# Designing a minibinder against a TonB C-terminal domain-containing protein

The target is a TonB C-terminal domain-containing protein from Rheinheimera sp. SA_1.

Target sequence: MLTVSIFTVSACHSIDATQSAANSNIQYLDLSEPAKKSLFENYWQVKYRKEPRYPRAAALNGISGCTELAVGINTEGKVSHYKVIKSYPAGVFDQNAIEAILAWRYTPTATNQNLQPVLTTLQLDFMVSDVKNSAEATAICTKTNTSAVGSGV

Starting binder: MLILIIFVKDDEAIKELIKIIKGSGYSDVRPVPYEDDPLIYIYASSKEEAQYLIDYIKNNTPDLEEEIEGIKVYYSV

In silico complex, binder last:
């Protein structure tokens, strides 16, 4: 039905490059593919990482999950572009993950004197005590953790 | 990192809970209230510290039992 298309337009509008408008016109080096993820550490390192708010209803009902985001780090070390690329349970953690990453700050590494803007991926995990969906959350979110951890092995 | 989350029904209990939690004797305990959501985050360094704090809160807040909606551990990575 055509009403689904209308909501899609709103969702595209709220994917929110406009909320992070500063320097959004610059060209990003795309390191978001899994094979290139370890190269991110040549350009940016996290300076400040705000902990996401755990959604109240999810926590109290024992729901764990994750949101994976494609993010653009601009010349100021701020997230200026983002897109949800994985969401489990669907739609449960996304807004809280987005709120957190918009407050994150990065500083350029010694090998990034030119302040190269970069696209990468991040996964935020929401793991709570007394979990009711442990098997499914582990199956879905742990496999993507290899991308989020990167070279942590 | 472990985060102990205390969900309260409204803001009126927050200040008393923070006061009680700060009396726990752990030097690393720093409760952080959320402005627009009646909850407190407490950053715990271990499962043992988190369990100690859960027990401490339960033992020292009998008058606030109705205000506490739940206590959960968030296993942050």
């Amino acid at each position: 039905m055509l009403t689904v298309s209308i909501f899609t337009v709103s969702a595209c509008h709220s994917i929110d490059a406009t909320q992070s408008a500063a320097n959004s016109n610059i060209q990003y080096l795309d390191l978001s593919e899994p094979a290139k993820k370890s190269l991110f550490e040549n350009y940016w390192q996290v300076k400040y990482r705000k902990e996401p708010r755990y959604p109240r209803a999810a926590a109290l009902n024992g729901i764990s999950g994750c949101t994976e985001l494609a993010v653009g780090i601009n010349t100021e070390g701020k997230v200026s572009h983002y897109k949800v690329i994985k969401s489990y349970p669907a739609g449960v953690f996304d807004q809280n993950a987005i709120e957190a990453i918009l407050a994150w700050r990065y500083t350029p590494t010694a090998t990034n004197q030119n302040l190269q803007p970069v696209l990468t991926t991040l996964q935020l995990d929401f793991m709570v005590s007394d979990v009711k969906n442990s098997a499914e959350a582990t199956a879905i979110c742990t496999k993507t953790n290899t991308s989020a951890v990167g070279s942590g092995v | 990192m472990l985060i102990l989350i205390i969900f309260v029904k409204d803001d009126e209990a927050i200040k008393e809970l923070i006061k009680i939690i700060k009396g726990s004797g752990y030097s690393d305990v720093r409760p952080v209230p959320y402005e627009d959501d009646p909850l407190i985050y407490i950053y715990a360094s271990s499962k043992e510290e988190a369990q100690y704090l859960i027990d401490y809160i339960k033992n020292n807040t009998p008058d606030l039992e109705e205000e506490i909606e739940g206590i959960k551990v968030y296993y942050s990575v």

All structures and binding effects described here come from computation rather than measurement.

## 1. S76E

The binder mutation S76E is computed to be unfavorable. S76, on the binder's fourth strand, hydrogen-bonds to target E51, whereas glutamate finds no lasting partner. Binder Y43 picks up a hydrogen bond to E51, apparently without compensating. Placing one carboxylate near another probably adds to the cost.

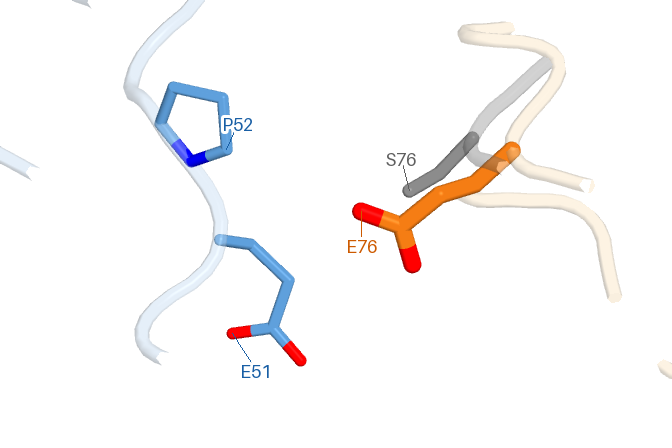
S76E near target E51 and P52, with the old side chain gray, the new one orange and target residues blue. Each close-up shows one of several predicted models, with close polar atoms joined by dashes; the discussion ignores those that don't recur across predictions.

## 2. F7L

F7L is computed to be unfavorable. From the first strand, F7 lies against target R56, A59 and L60, a helical patch. Leucine keeps R56 and L60 but misses A59, which suggests that being hydrophobic is not enough without covering the patch.

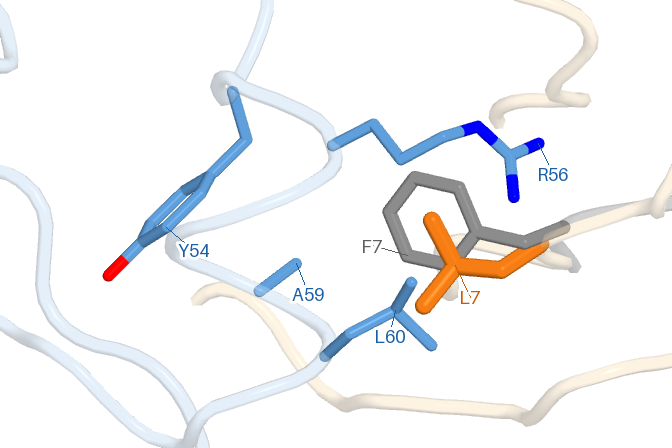
F7L beside target Y54, R56, A59 and L60.

## 3. Y43R

For Y43R, the computed effect is unfavorable. Y43, on the third strand, only grazes target E51. Arginine could in principle pair with that acid, but forms no stable contact, and binder D37 loses its packing against target R53. A nearby opposite charge does not guarantee a salt bridge.

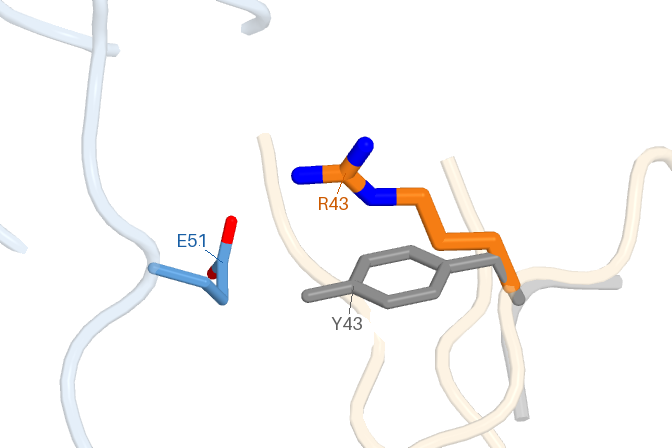
Y43R near target E51.

## 4. V77N

V77N is computed to be favorable and becomes the working design. The terminal valine has no persistent target contact, while asparagine brushes target R49 and D125. Binder L39 also replaces D37 in packing against target R53. A polar end may suit these charged neighbors, though such light contacts explain little.

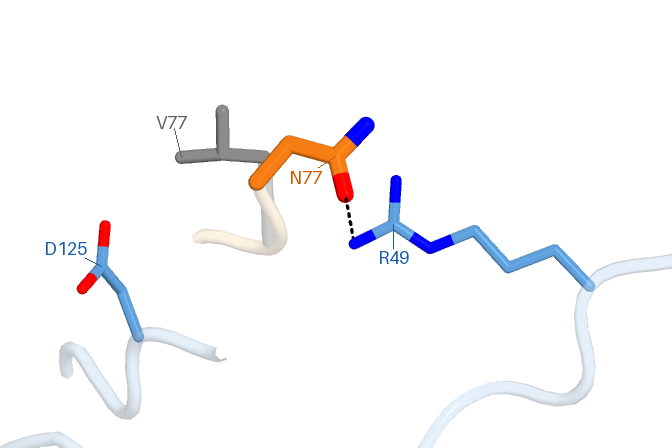
V77N near target R49 and D125.

## 5. F7K, E35S, V73A, Y75K

This mutant is computed to be strongly unfavorable, and no reliable bound structure emerges. In the working design, V73 and Y75 pair backbone to backbone with target S129 and M127, and their side chains rest on that segment. Alanine and lysine may support this pairing poorly. However, F7K also puts a positive charge near target R56, and E35S changes a loop residue that skims target R53, so the cause remains open.

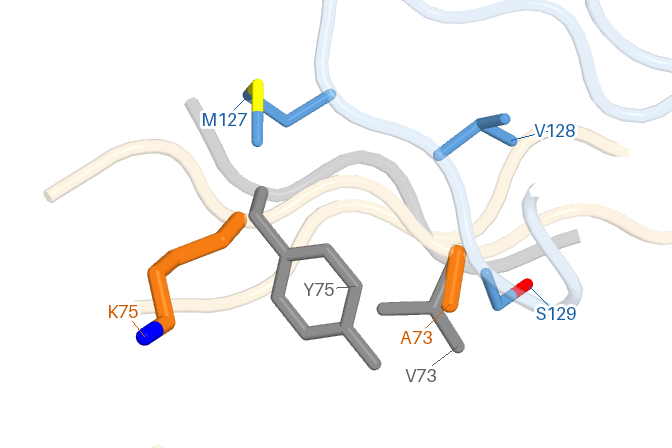
Y75K and V73A, laid onto the earlier design's pose, beside target M127, V128 and S129.

## 6. F7D, P38Q, Y41W, V73L

Together these mutations are computed to be very unfavorable, leaving the binder's placement uncertain. Y41 hydrogen-bonds to the backbone of target P52 and Y54, and tryptophan lacks its hydroxyl. Aspartate removes the hydrophobic surface of F7. The other changes affect P38, whose backbone bonds to target R56, and V73, which pairs with target S129. Their effects cannot be separated.

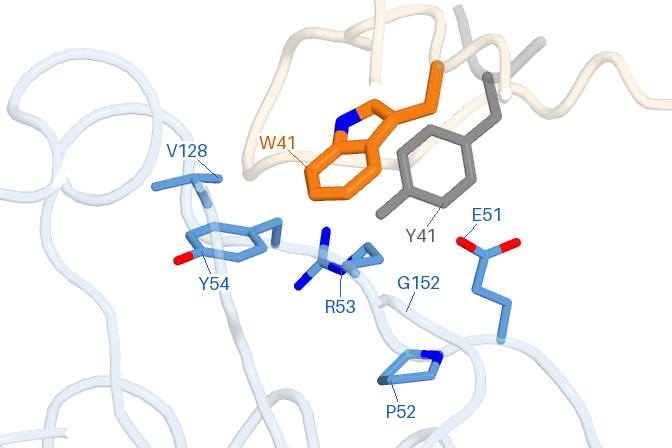
Y41W among target E51, P52, R53 and Y54.

## 7. V32D, L39R, V73I, Y74F

This combination is computed to be favorable and becomes the working design, retaining N77. In a binder loop, D32 forms a salt bridge with target R53 where valine had no steady contact. R39 preserves leucine's packing on R53 and adds a hydrogen bond to the backbone of target Y54, despite lying near the like charges of R53 and R56. I73 maintains the pairing with target S129.

F74 gives up tyrosine's contacts with target E51, including a hydrogen bond, but stays against Y54 and F126 and gains P52. Elsewhere, binder D37 gains packing on R56, I5 loosens from Y54, and Y41 loses its bonds to the target backbone. The new salt bridge and the nonpolar setting of F74 are plausible benefits, but no mutation is tested alone.

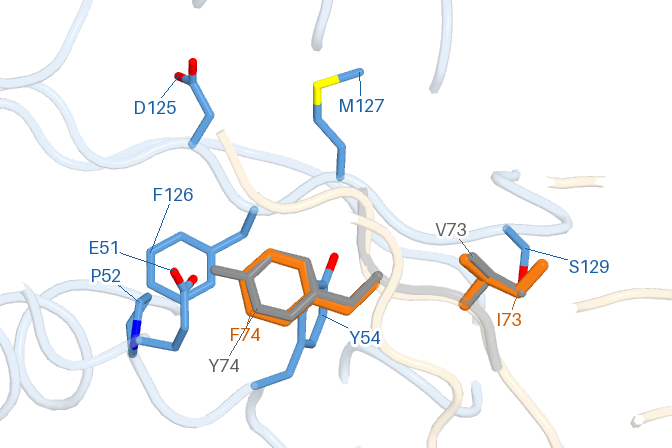
Y74F and V73I beside target E51, P52, Y54, F126 and S129.

## 8. I5T, F7V, E69L, K72D

The computed result is strongly unfavorable, with no dependable binding mode. The working design's E69 and K72 form salt bridges with target R56 and D130, respectively, and both rest against L60. The mutant removes the first charge and reverses the second, which could repel D130. It also shrinks F7 and makes I5, at the edge of target Y54, polar. Several losses may add up.

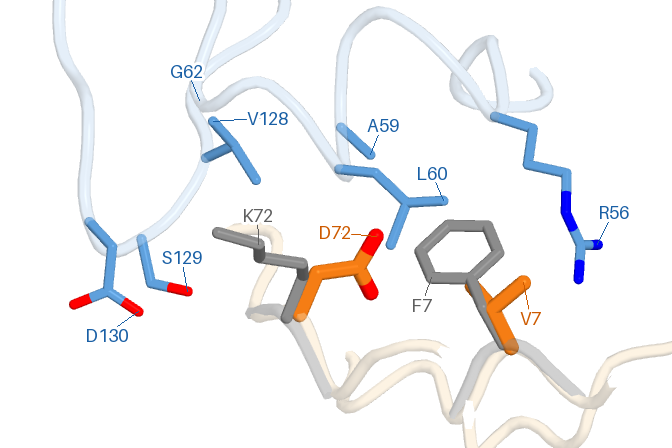
K72D and F7V, laid onto the earlier design's pose, near target R56, A59, L60 and D130.

## 9. Y34F, R39K, E69R, S76N

These mutations are computed to be highly unfavorable, and the complex cannot be modelled with confidence. E69R turns the acidic partner of target R56 into a like charge, a plausible source of trouble. The milder substitutions also alter contacts: Y34 with target R53, R39 with R53 and Y54, and S76 with E51. None can be singled out.

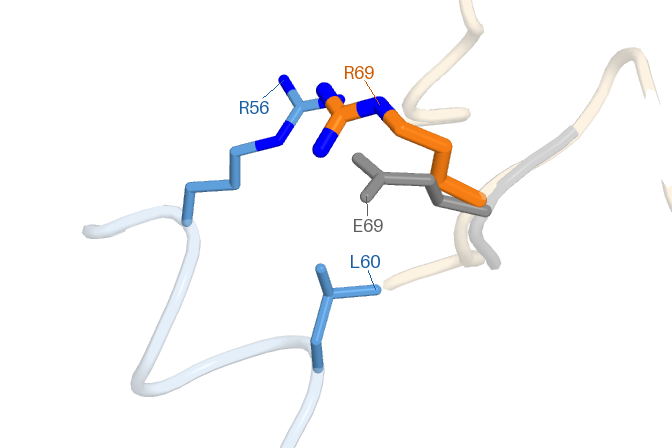
E69R, laid onto the earlier design's pose, near target R56 and L60.

## 10. Y34R, E69L, K72R, N77F

This mutant is computed to be about neutral, so the working design stays. R72 keeps the salt bridge to target D130 and adds hydrogen bonds to the backbone of A59 and L60. F77 settles against target R49, E51 and P52 and pairs its backbone with D125.

On the other side, L69 loses the salt bridge to target R56, the backbones of binder V8 and P38 release R56, and R34 brings a like charge against target R53. Gains and losses appear to cancel. E69L is evidently tolerable in this company, so it need not explain mutant 8.

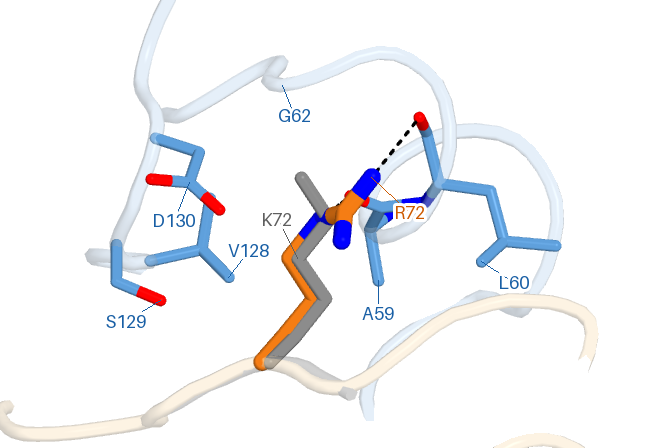
K72R beside target A59, L60, V128 and D130.

## 11. I3V, F7I, K9V, P38F

The set is computed to be strongly unfavorable, with no trustworthy bound arrangement. F7, K9 and P38 all lie by target R56, although K9 hardly reaches it, and I3 rests on target E51. Replacing the ring of F7 with a branched side chain while exchanging a rigid proline for a bulky phenylalanine may disturb the fit around R56.

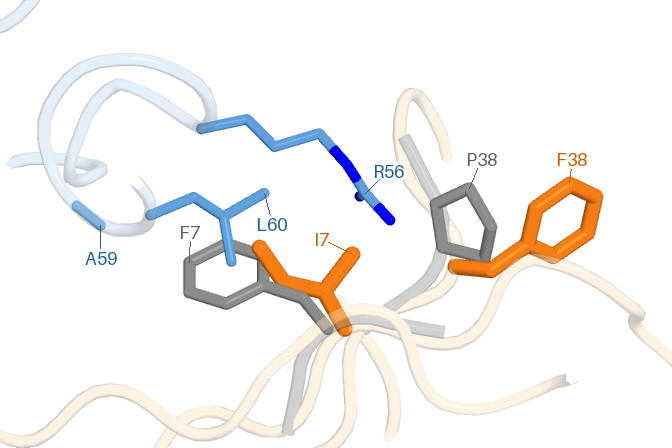
F7I and P38F, laid onto the earlier design's pose, near target R56, A59 and L60.

## 12. I5L

I5L is computed to be essentially neutral and is not carried forward. Isoleucine only grazes target Y54, while leucine sits more fully against it. Closer contact here brings no clear predicted benefit.

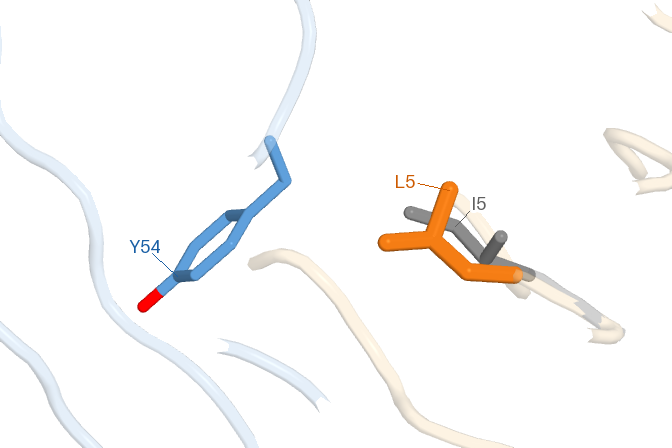
I5L beside target Y54.

## 13. P33L

The effect of P33L is computed to be unfavorable. Neither residue has a lasting target contact, yet the interface shifts: binder F74 leaves target P52 and F126 for A59 and V128, and binder Y75 loses V128. Proline may act indirectly, by holding the shape of the loop that carries D32 and Y34.

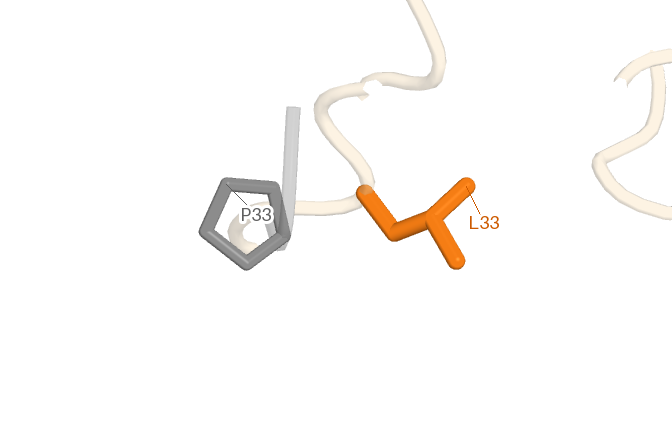
P33L, with no target residue close enough to be drawn.

## 14. D32E, D37I, F74M, Y75R

This mutant is computed to be very unfavorable. E32 keeps the charge of D32 but loses its salt bridge to target R53, and I37 forfeits the bridges that D37 makes with R53 and R56. M74 touches target E51 and Y54 but loses P52 and F126. R75 retains the backbone pairing with target M127 and bonds to the backbone of G150, but lacks tyrosine's packing along M127 to S129.

New contacts from binder N77 to target E51 and P52 do not compensate. Both the charge network and the aromatic packing are diminished, and either could matter.

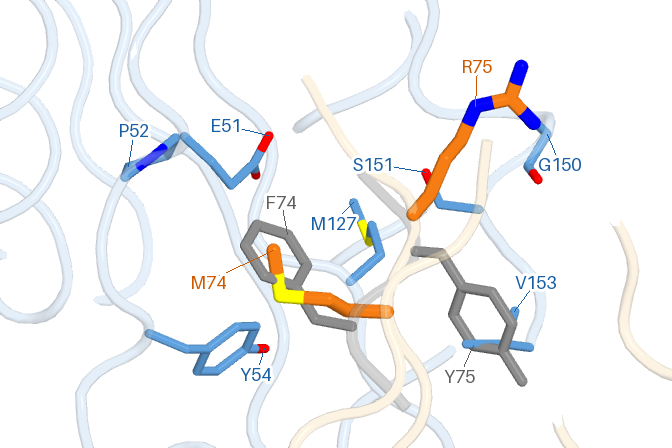
F74M and Y75R near target E51, P52, Y54, M127 and G150.

## 15. F7Y, D37V, E69V, Y75L

Here the computed effect is strongly unfavorable, and the binder has no well-defined position. The valines remove acidic partners of target R56 together, and D37V also deprives R53. Meanwhile, F7Y adds a hydroxyl near target A59 and L60, and Y75L removes the ring lying along M127 to S129. Lost charge pairing is a reasonable but untested explanation.

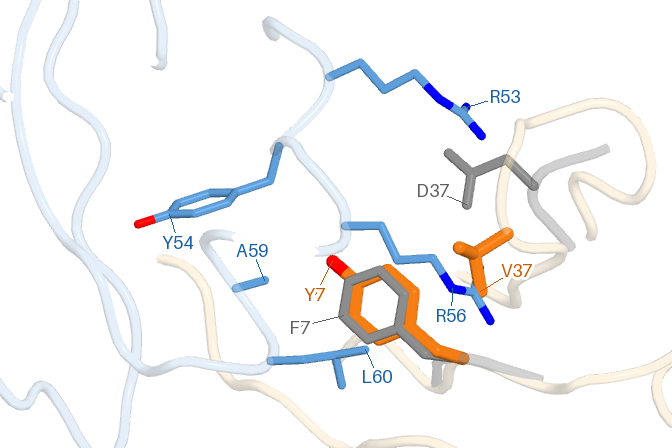
D37V and F7Y, laid onto the earlier design's pose, near target R53, R56, A59 and L60.

## 16. F7M

F7M is computed to be roughly neutral, and F7 stays. Methionine contacts target R56, A59 and L60, just as phenylalanine does. Compared with leucine, which misses A59, this suggests that reach matters more than aromaticity at this position.

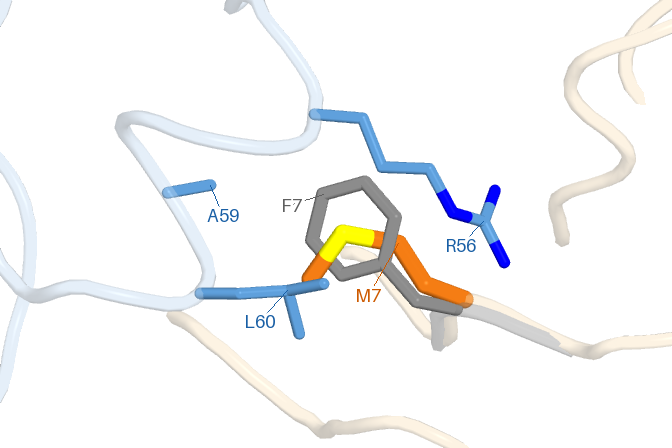
F7M beside target R56, A59 and L60.

## What the target wants from a binder

The best design is mutant 7, which carries V32D, L39R, V73I, Y74F and V77N. It is computed to be far more favorable than the starting binder, with a confidently modelled interface.

Final binder: MLILIIFVKDDEAIKELIKIIKGSGYSDVRPDPYEDDPRIYIYASSKEEAQYLIDYIKNNTPDLEEEIEGIKIFYSN

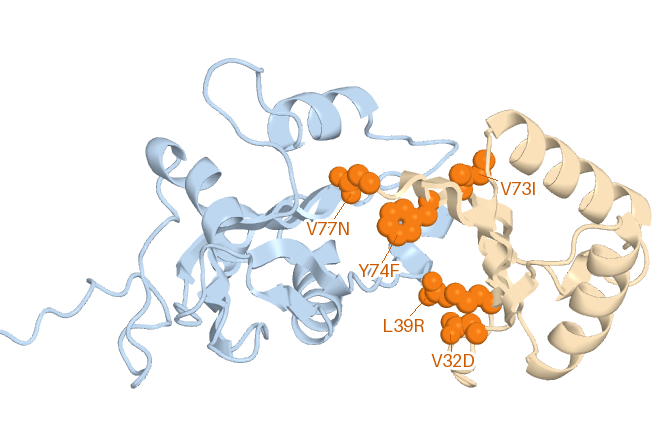
The final complex, with the target pale blue, the binder pale orange and side chains that differ from the start as orange spheres.

The predictions favor a binder strand that pairs with target M127 and S129, with I73 and Y75 lying along that segment and F74 against target P52, Y54 and F126. Position 7 needs a nonpolar side chain, phenylalanine or methionine, that spans target R56, A59 and L60.

Around this core, the favored design meets target R53 and R56 with acids at 32, 37 and 69, although R39 is accommodated nearby. It offers target D130 a basic residue at 72 and target E51 a small hydrogen-bonding serine at 76. Much of this pattern rests on combined mutations, so the individual contributions are uncertain.

The predictions also favor asparagine over valine at 77 and keeping P33 and Y43, despite their little direct contact. They argue against glutamate at 76, reduced coverage at 7, and removing several charge pairs or packing residues at once.